Binding the edge of a cupin strand

This site on a cupin protein poses a mixed chemical problem: a strand's exposed backbone needs hydrogen-bond partners, while aromatic rings and charges of both signs crowd around it.

Target sequence: MDFPFLEEKVGNRLFLREFRENVDSDELIWHQDREDRIVTVVEANGWKLQMDNELPVLLKEGSVYSIPAYVYHRVIKGFGRLLVQVEKKT

Starting binder, an 87-residue minibinder: MTIEEIFKLIRKFLTELFKEGKEKKEIFRELKEFLREVFKKEGEILEIEEDENLLKVEVVLNDGKRYILFFKFDEDGSLGLLYKKIN

This is the structural model for those sequences.
Amino acid sequence: MDFPFLEEKVGNRLFLREFRENVDSDELIWHQDREDRIVTVVEANGWKLQMDNELPVLLKEGSVYSIPAYVYHRVIKGFGRLLVQVEKKT
Amino acid sequence: MTIEEIFKLIRKFLTELFKEGKEKKEIFRELKEFLREVFKKEGEILEIEEDENLLKVEVVLNDGKRYILFFKFDEDGSLGLLYKKIN
Repeated sequence: MDFPFLEEKVGNRLFLREFRENVDSDELIWHQDREDRIVTVVEANGWKLQMDNELPVLLKEGSVYSIPAYVYHRVIKGFGRLLVQVEKKT
Repeated sequence: MTIEEIFKLIRKFLTELFKEGKEKKEIFRELKEFLREVFKKEGEILEIEEDENLLKVEVVLNDGKRYILFFKFDEDGSLGLLYKKIN
């Protein structure tokens, strides 16, 4: 099993992350991180973010979402690819 | 319990371990012990495969449904999990 995205470092602590259009929804895993993350949506059509114990929310292009450390989360597949910028805070 | 309910328990258990700052080996060790306790009641563990960054556990539930559970560390230390149904 591999994580279901491609990732490119584009700056200090800044990453561009792509979930391909053809990703299998069953591979969109729950995961948690040891540090907070700020996610900026670059491209999304119908993709959702679900935080553990919460209802999914629609990801809107240009919007910013905070994901706290240690909270499990996943994305839910929409149409096209999902492209996000991730800032990892220490 | 359903596999989804078991996975909710697993996510809760792992959240506690991550907050404690446990290392990968200790997380996998404690997770294996937790899974053994869960599957004493909810079914049976058929196989465990482990390397440094991946724990793979095949189980059968009391209703006969079989799953492979995957637990993987990413290069940045993130811990992901999923299950796949076999039958």

The binder's strand 4 pairs with the target's backbone at Trp30 and Gln32, and its helix 1 lies against the target's Trp30, Tyr70 and Tyr72. All structures and changes in binding here are computed, not measured.

1. Phe73 in binder strand 3 grazes target Phe3, and Leu79 in strand 4 pairs backbones with target Gln32. Do Phe73Tyr and Leu79Met make a worse binder than the starting design? Prediction: No, it binds far better, and both substitutions carry forward. Tyr73 hydrogen-bonds to target Arg34, while Met79 keeps the pairing and adds a backbone hydrogen bond to target Tyr72. Binder Asp74 and Gly77 also gain hydrogen bonds, which may outweigh contacts lost at the target's N-terminus.

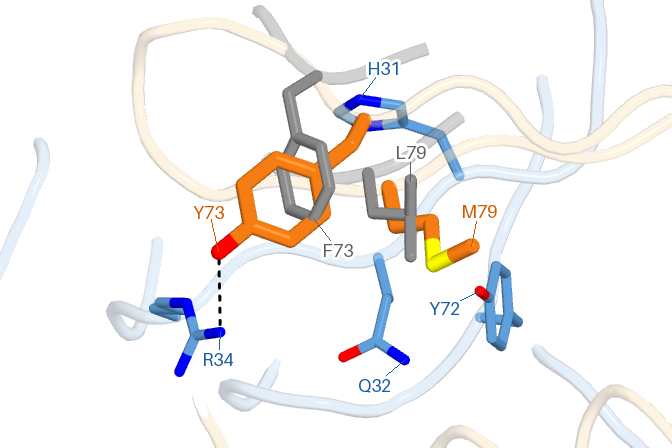
Leu79Met and Phe73Tyr near target Gln32, Arg34 and Tyr72, with old side chains gray, new ones orange and target residues blue. In every panel, a dashed line is a polar contact in that particular model; a bond that most other predictions lack is treated as absent in the text.

2. Leu14 in binder helix 1 rests on target Tyr72, and Met79 hydrogen-bonds to target Gln32 and Tyr72. Is binding gained or reduced with Leu14Lys and Met79Phe? Prediction: Sharply reduced. No reliable pose emerges. A charge or a rigid ring may fit poorly in this snug region.

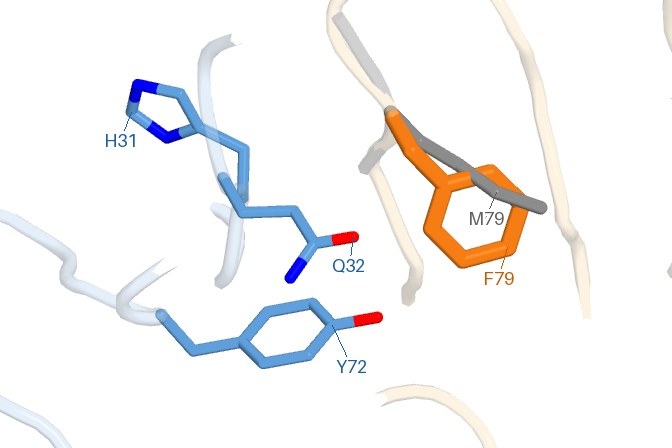
Met79Phe with target His31, Gln32 and Tyr72.

3. In binder helix 1, Arg11 forms a salt bridge with target Asp52 and Phe18 contacts target Gln32, Arg34 and Tyr70; in strand 4, Leu81 pairs with target Trp30. Do Arg11Tyr, Phe18Glu and Leu81Trp improve on the best design so far? Prediction: No, binding declines steeply. The complex cannot be modelled confidently, though losing a charge pair and a packing ring could both matter.

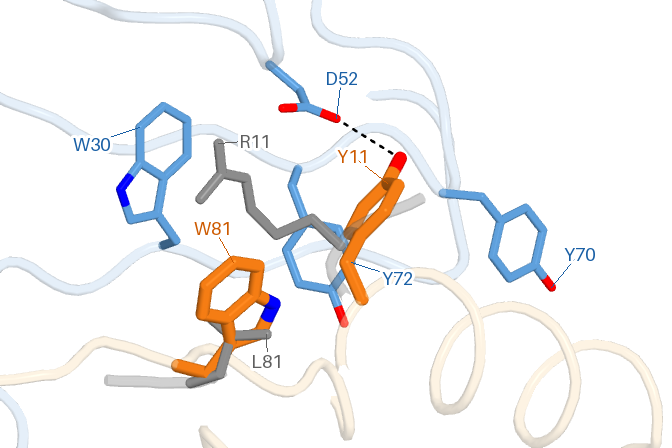
Arg11Tyr and Leu81Trp with target Trp30, Asp52, Tyr70 and Tyr72.

4. The binder's Tyr73 hydrogen-bonds to target Arg34, and its Ser78, in strand 4, to target Asp33. Is the effect of Tyr73Gly and Ser78Ala on affinity positive, negative or null? Prediction: Strongly negative. The pose becomes uncertain. Both hydroxyls are gone, and glycine may also loosen strand 3.

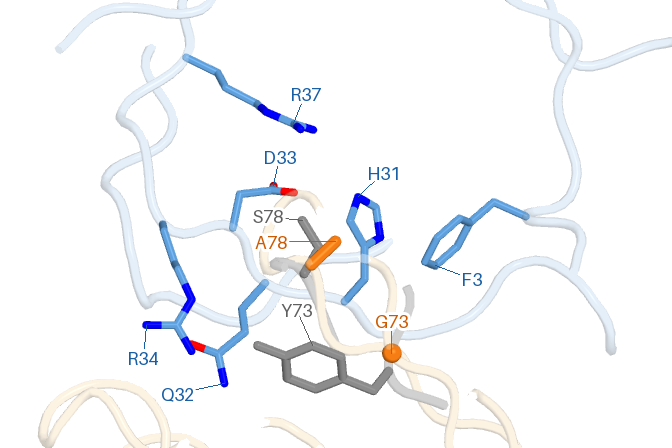
Ser78Ala and Tyr73Gly with target His31, Asp33 and Arg34.

5. Along binder strand 4, Ser78 contacts target His31 and Asp33, Leu81 lies against target Trp30 and Tyr72, and Leu82 touches target Ile29. True or false: Ser78Gly, Leu81Met and Leu82Lys cost some binding? Prediction: False; binding improves, and all three carry forward. Gly78 only brushes the target, and Met81 keeps the backbone pairing and the contact with target Tyr72. Lys82 lies along target Met1 and Ile29 and forms a salt bridge with target Glu27, a plausible source of the gain.

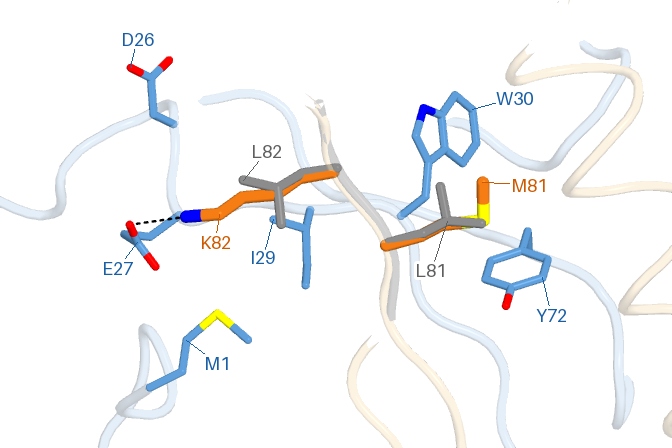
Leu81Met and Leu82Lys with target Glu27, Ile29, Trp30 and Tyr72.

6. Binder Leu14 touches target Tyr72, while Gly80 in strand 4 skims target Ile29, Trp30 and His31. Is the binder worse with Leu14Glu and Gly80Tyr than the best design so far? Prediction: Yes, much worse. No dependable pose is found. Glutamate may be costly to bury, and tyrosine may obstruct the strand pairing.

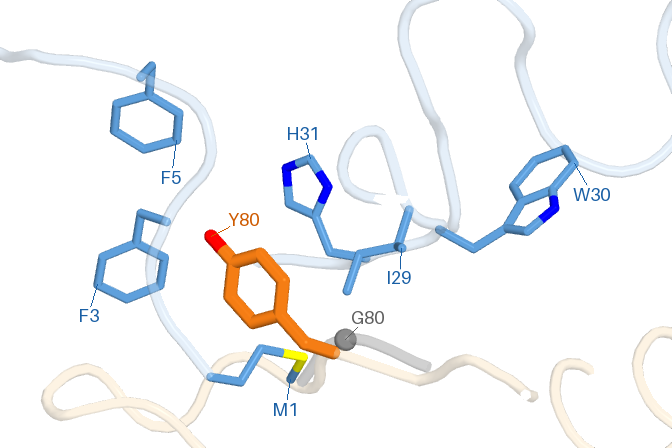
Gly80Tyr with target Ile29, Trp30 and His31.

7. Binder Arg11 lies against target Trp30 and Tyr72 while pairing with target Asp52, and Asp76, in a binder loop, pairs with target Arg37. Do Arg11Gln and Asp76Leu gain or reduce binding? Prediction: They reduce it. Gln11 retains only target Tyr72, and Leu76 touches target Phe3. Losing both salt bridges probably explains the decline.

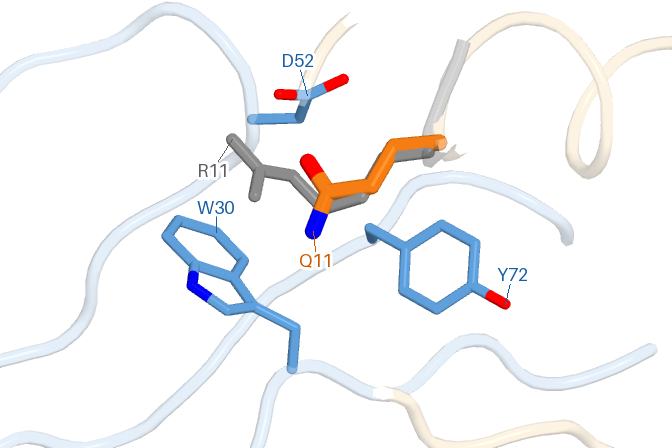
Arg11Gln with target Trp30, Asp52 and Tyr72.

8. In binder strand 4, Gly77 makes a backbone hydrogen bond to target Arg34, and Met81 contacts target Trp30 and Tyr72. Does the version with Gly77His and Met81Glu bind better? Prediction: No, binding falls markedly. His77 meets target Phe3 and Phe5 instead of Arg34, and binder Asp74 loses target His31. Glu81 adds a hydrogen bond to target Tyr72, apparently too little to offset the rearrangement.

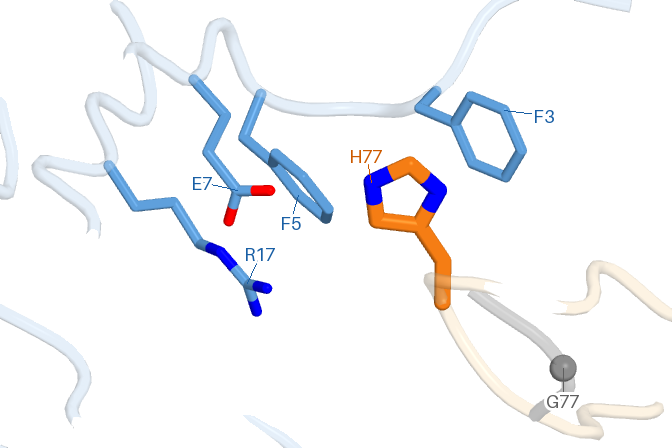
Gly77His with target Phe3 and Phe5, the old binder laid onto the new pose.

9. Binder Arg11 pairs with target Asp52, and Gly77 bonds to target Arg34. What is the effect of Arg11Met and Gly77Glu on affinity? Prediction: Heavily negative. Met11 keeps the aromatic contacts without the salt bridge. Glu77 pairs with target Arg17, Arg37 and Lys88, but sits near target Glu7 and Asp33 and loses the Arg34 bond. Helix 1 also sheds contacts, suggesting that new charge pairs cannot pay for a shifted fit.

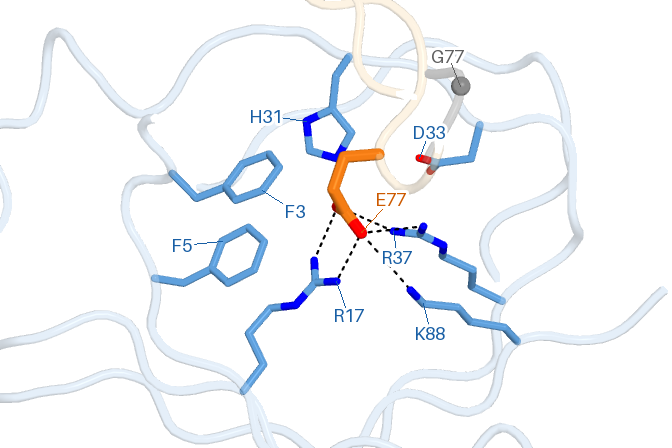
Gly77Glu with target Arg17, Asp33, Arg37 and Lys88, the old binder laid onto the new pose.

10. The binder's Arg11 and Asp76 pair with target Asp52 and Arg37, and its Gly78 brushes target His31. True or false: Arg11Phe, Asp76Asn and Gly78Val weaken binding? Prediction: True, and substantially. Phe11 keeps arginine's neighbours, Asn76 has no lasting contact, and Val78 presses on target His31. Packing seems a poor replacement for the two salt bridges.

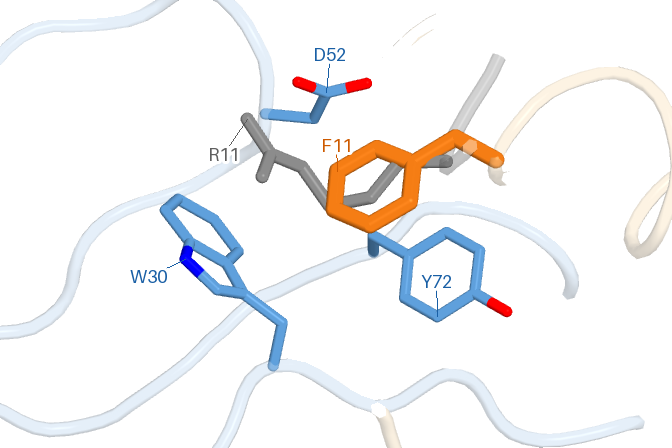
Arg11Phe with target Trp30, Asp52 and Tyr72.

11. Binder Phe18 contacts target Gln32, Arg34 and Tyr70, loop residue Glu23 grazes target Arg34, and Gly78 skims the target strand. Do Phe18Glu, Glu23Arg and Gly78Lys make a worse binder? Prediction: Yes, far worse. Glu18, Arg23 and binder Tyr73 all lose target Arg34. Lys78 pairs with target Asp33 but approaches target Arg17 and Arg37, so repulsion may compound those losses.

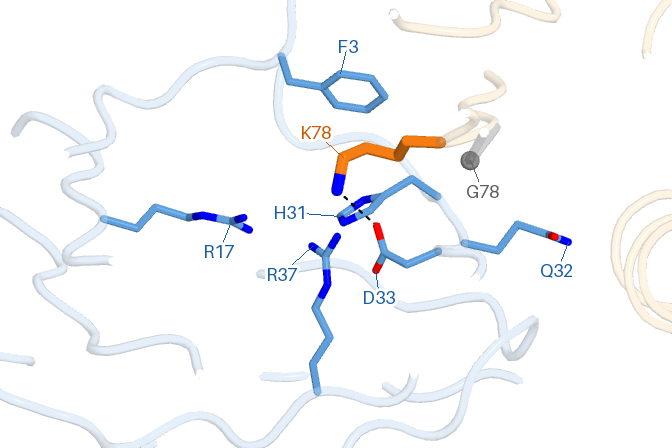
Gly78Lys with target Arg17, Asp33 and Arg37.

12. Binder Leu14 rests on target Tyr72, and Gly80 lies close to the target strand. Is binding gained or reduced with Leu14Phe and Gly80Glu? Prediction: Greatly reduced. The model settles on no convincing pose; added bulk at either position could be responsible.

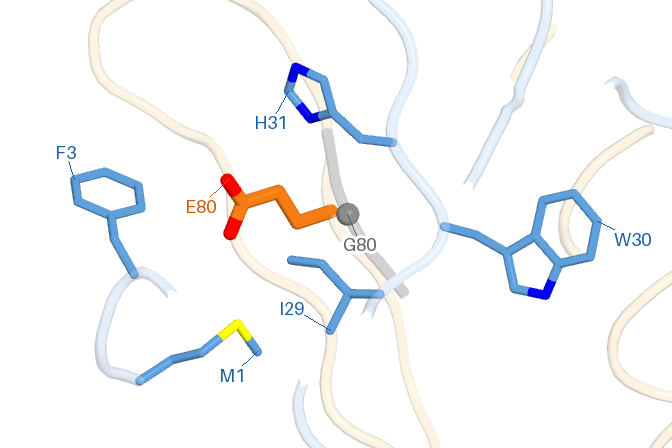
Gly80Glu with target Ile29, Trp30 and His31.

13. Lys72 in binder strand 3 hydrogen-bonds to the backbone of target Met1, and Gly80 skims target Ile29 and His31. Do Lys72Leu and Gly80Ala improve binding over the best design so far? Prediction: No, it declines. Leu72 still touches target Met1 but loses the hydrogen bond. Ala80 presses against target Ile29 and His31, where even a methyl group may be too much.

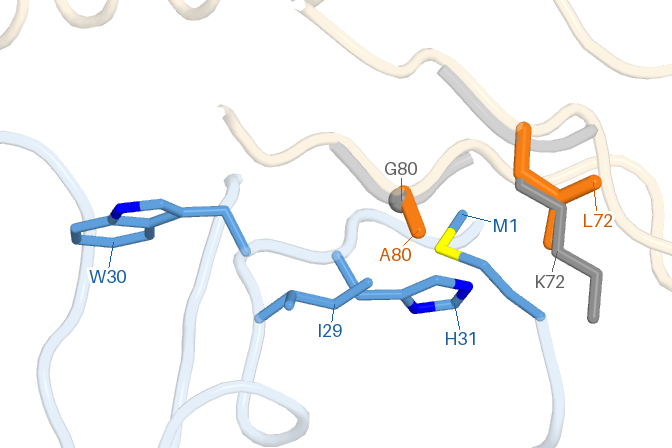
Gly80Ala and Lys72Leu with target Met1, Ile29 and His31.

14. In binder helix 1, Glu4 has no lasting target contact, while Thr15 and Lys19 touch target Tyr70, the threonine also bonding to its backbone. Is the effect of Glu4Asp, Thr15Ser and Lys19Glu positive, negative or null? Prediction: Essentially null, and they are not kept. Asp4 stays clear, Ser15 preserves the hydrogen bond and Glu19 still touches target Tyr70, so the important contacts seem intact.

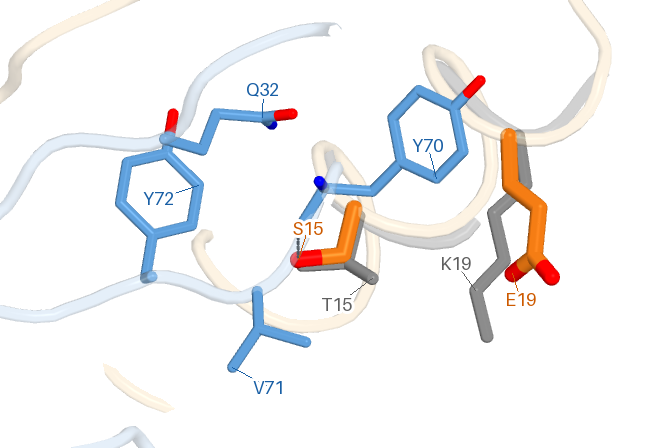
Thr15Ser and Lys19Glu with target Tyr70 and Tyr72.

15. The binder's Leu14 and Lys19 rest on target Tyr72 and Tyr70, respectively. True or false: Leu14Ala and Lys19Gln cost binding? Prediction: True, a great deal. Both contacts persist, though binder Tyr73 loses its bond to target Arg34. Since position 19 accepts glutamate in design 14, the smaller hydrophobic side chain at 14 is the likelier cause.

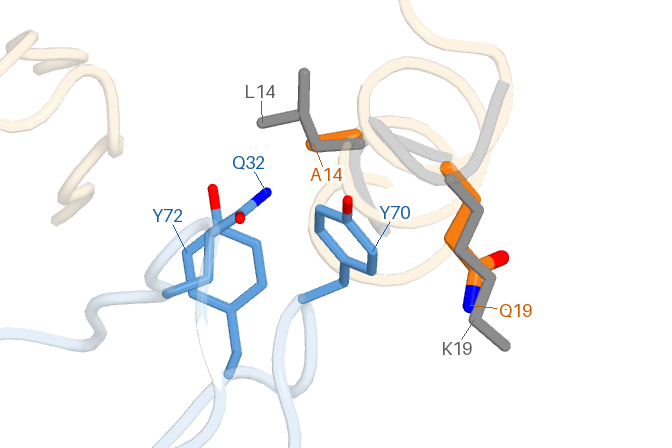
Leu14Ala and Lys19Gln with target Tyr70 and Tyr72.

16. Leu54 in binder strand 2 grazes target Met1, and Gly80 skims the target strand. Is the binder worse with Leu54Ile and Gly80Gln? Prediction: Yes, by a wide margin. Ile54 makes no lasting contact, Gln80 meets target Phe3, Ile29 and His31, and binder Met79 loses its bond to target Tyr72. The glutamine probably disturbs the close fit.

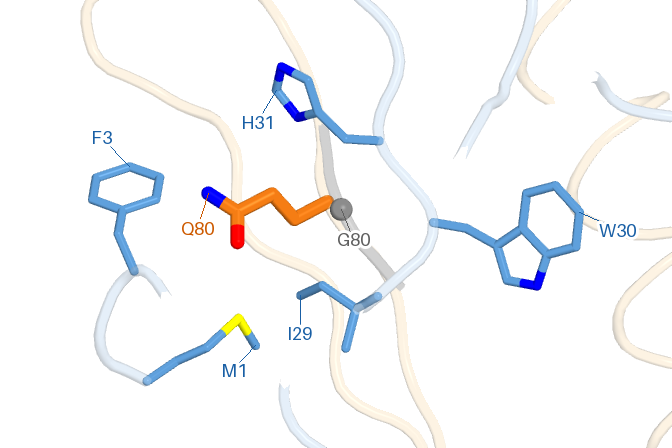
Gly80Gln with target Phe3, Ile29 and His31.

17. Binder Gly77 bonds to target Arg34, and Gly80 lightly touches target Ile29 and His31. Do Gly77Gln and Gly80Leu gain or reduce binding? Prediction: They reduce it severely. Gln77 bonds to target Gln32 and Asp33, and Leu80 contacts target Phe3, Ile29 and His31. However, binder positions 22, 73 and 77 lose their bonds to target Arg34, suggesting that the added bulk displaces the binder.

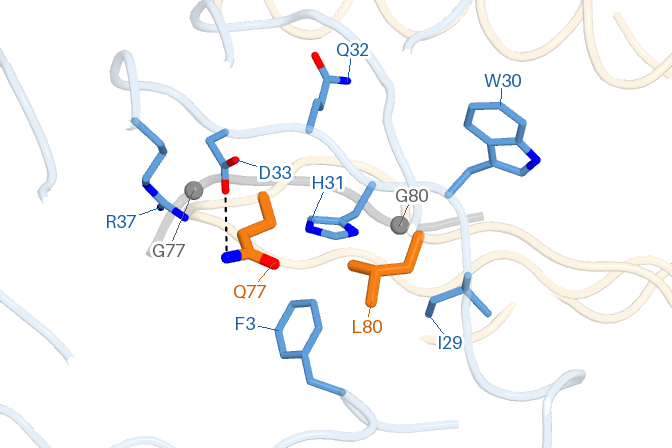
Gly80Leu and Gly77Gln with target Ile29, His31, Gln32 and Asp33.

18. Binder Thr15 bonds to the backbone of target Tyr70, and Met79 to target Gln32 and Tyr72. Do Thr15Asn and Met79Gln improve binding? Prediction: No, it drops considerably. Both new amides hydrogen-bond to target Gln32, but binder Lys22 and Tyr73 lose target Arg34. Position 79 may need a nonpolar side chain to support the fit.

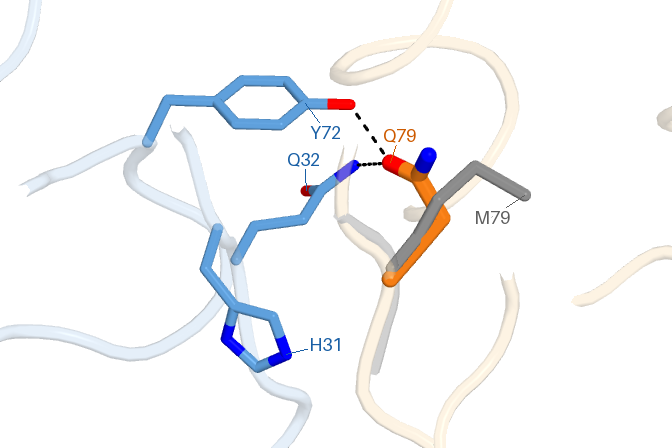
Met79Gln with target His31, Gln32 and Tyr72.

19. Binder Glu4 stays clear of the target, Tyr73 bonds to target Arg34, and Gly78 brushes target Asp33. How do Glu4Asp, Tyr73Phe and Gly78Ser affect affinity? Prediction: Very negatively. Asp4 remains clear and Ser78 bonds to target Asp33, but Phe73 only grazes target Arg34. Serine occupies position 78 in the successful design 1, so the missing tyrosine hydroxyl is a reasonable suspect.

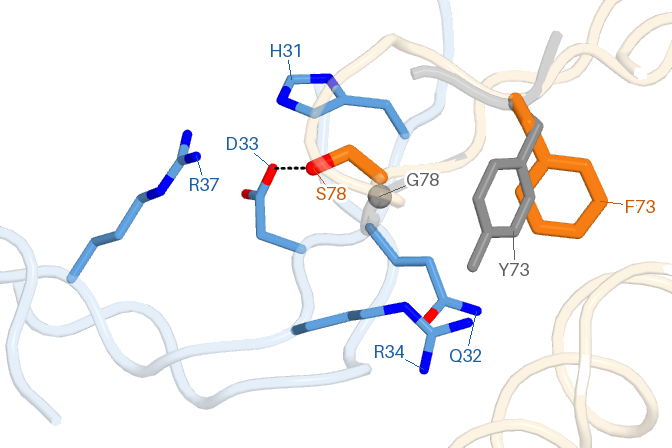
Gly78Ser and Tyr73Phe with target Asp33 and Arg34.

The best overall is design 5, which carries Phe73Tyr, Ser78Gly, Leu79Met, Leu81Met and Leu82Lys. Its interface is modelled confidently, and it is predicted to bind far better than the start.

Final sequence: MTIEEIFKLIRKFLTELFKEGKEKKEIFRELKEFLREVFKKEGEILEIEEDENLLKVEVVLNDGKRYILFFKYDEDGGMGMKYKKIN

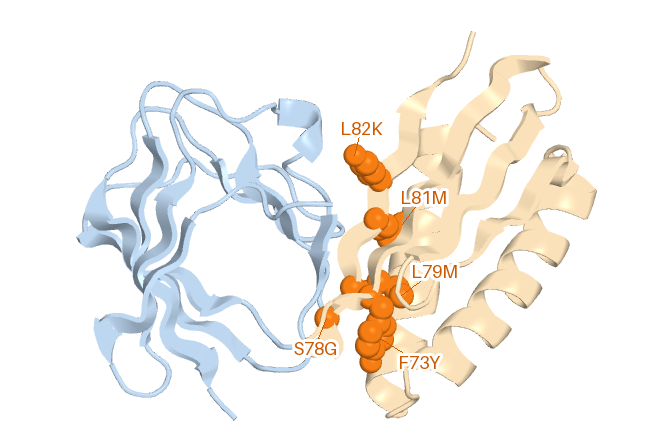
The whole final complex, target pale blue and binder pale orange, with side chains that differ from the start as orange spheres.

What does this target want from a binder? Because substitutions come in groups, each position's role is an inference. The predictions favor a closely paired strand 4, with methionines at binder positions 79 and 81 bonding through their backbones to target Gln32 and Trp30, and glycines at 77, 78 and 80 leaving room. On helix 1 they favor leucine at 14 against target Tyr72, a small hydroxyl side chain at 15 for the backbone of target Tyr70, and phenylalanine at 18.

Around this core, they favor binder Tyr73 bonding to target Arg34, Lys72 to target Met1 and Asp74 to target His31, with Arg11, Asp76 and Lys82 pairing with target Asp52, Arg37 and Glu27. Binder positions 4 and 19 appear more forgiving. The predictions argue against enlarging the glycines, putting charge at 14 or 18, trading salt bridges for packing, and adding contacts at the expense of the hydrogen bonds to target Arg34.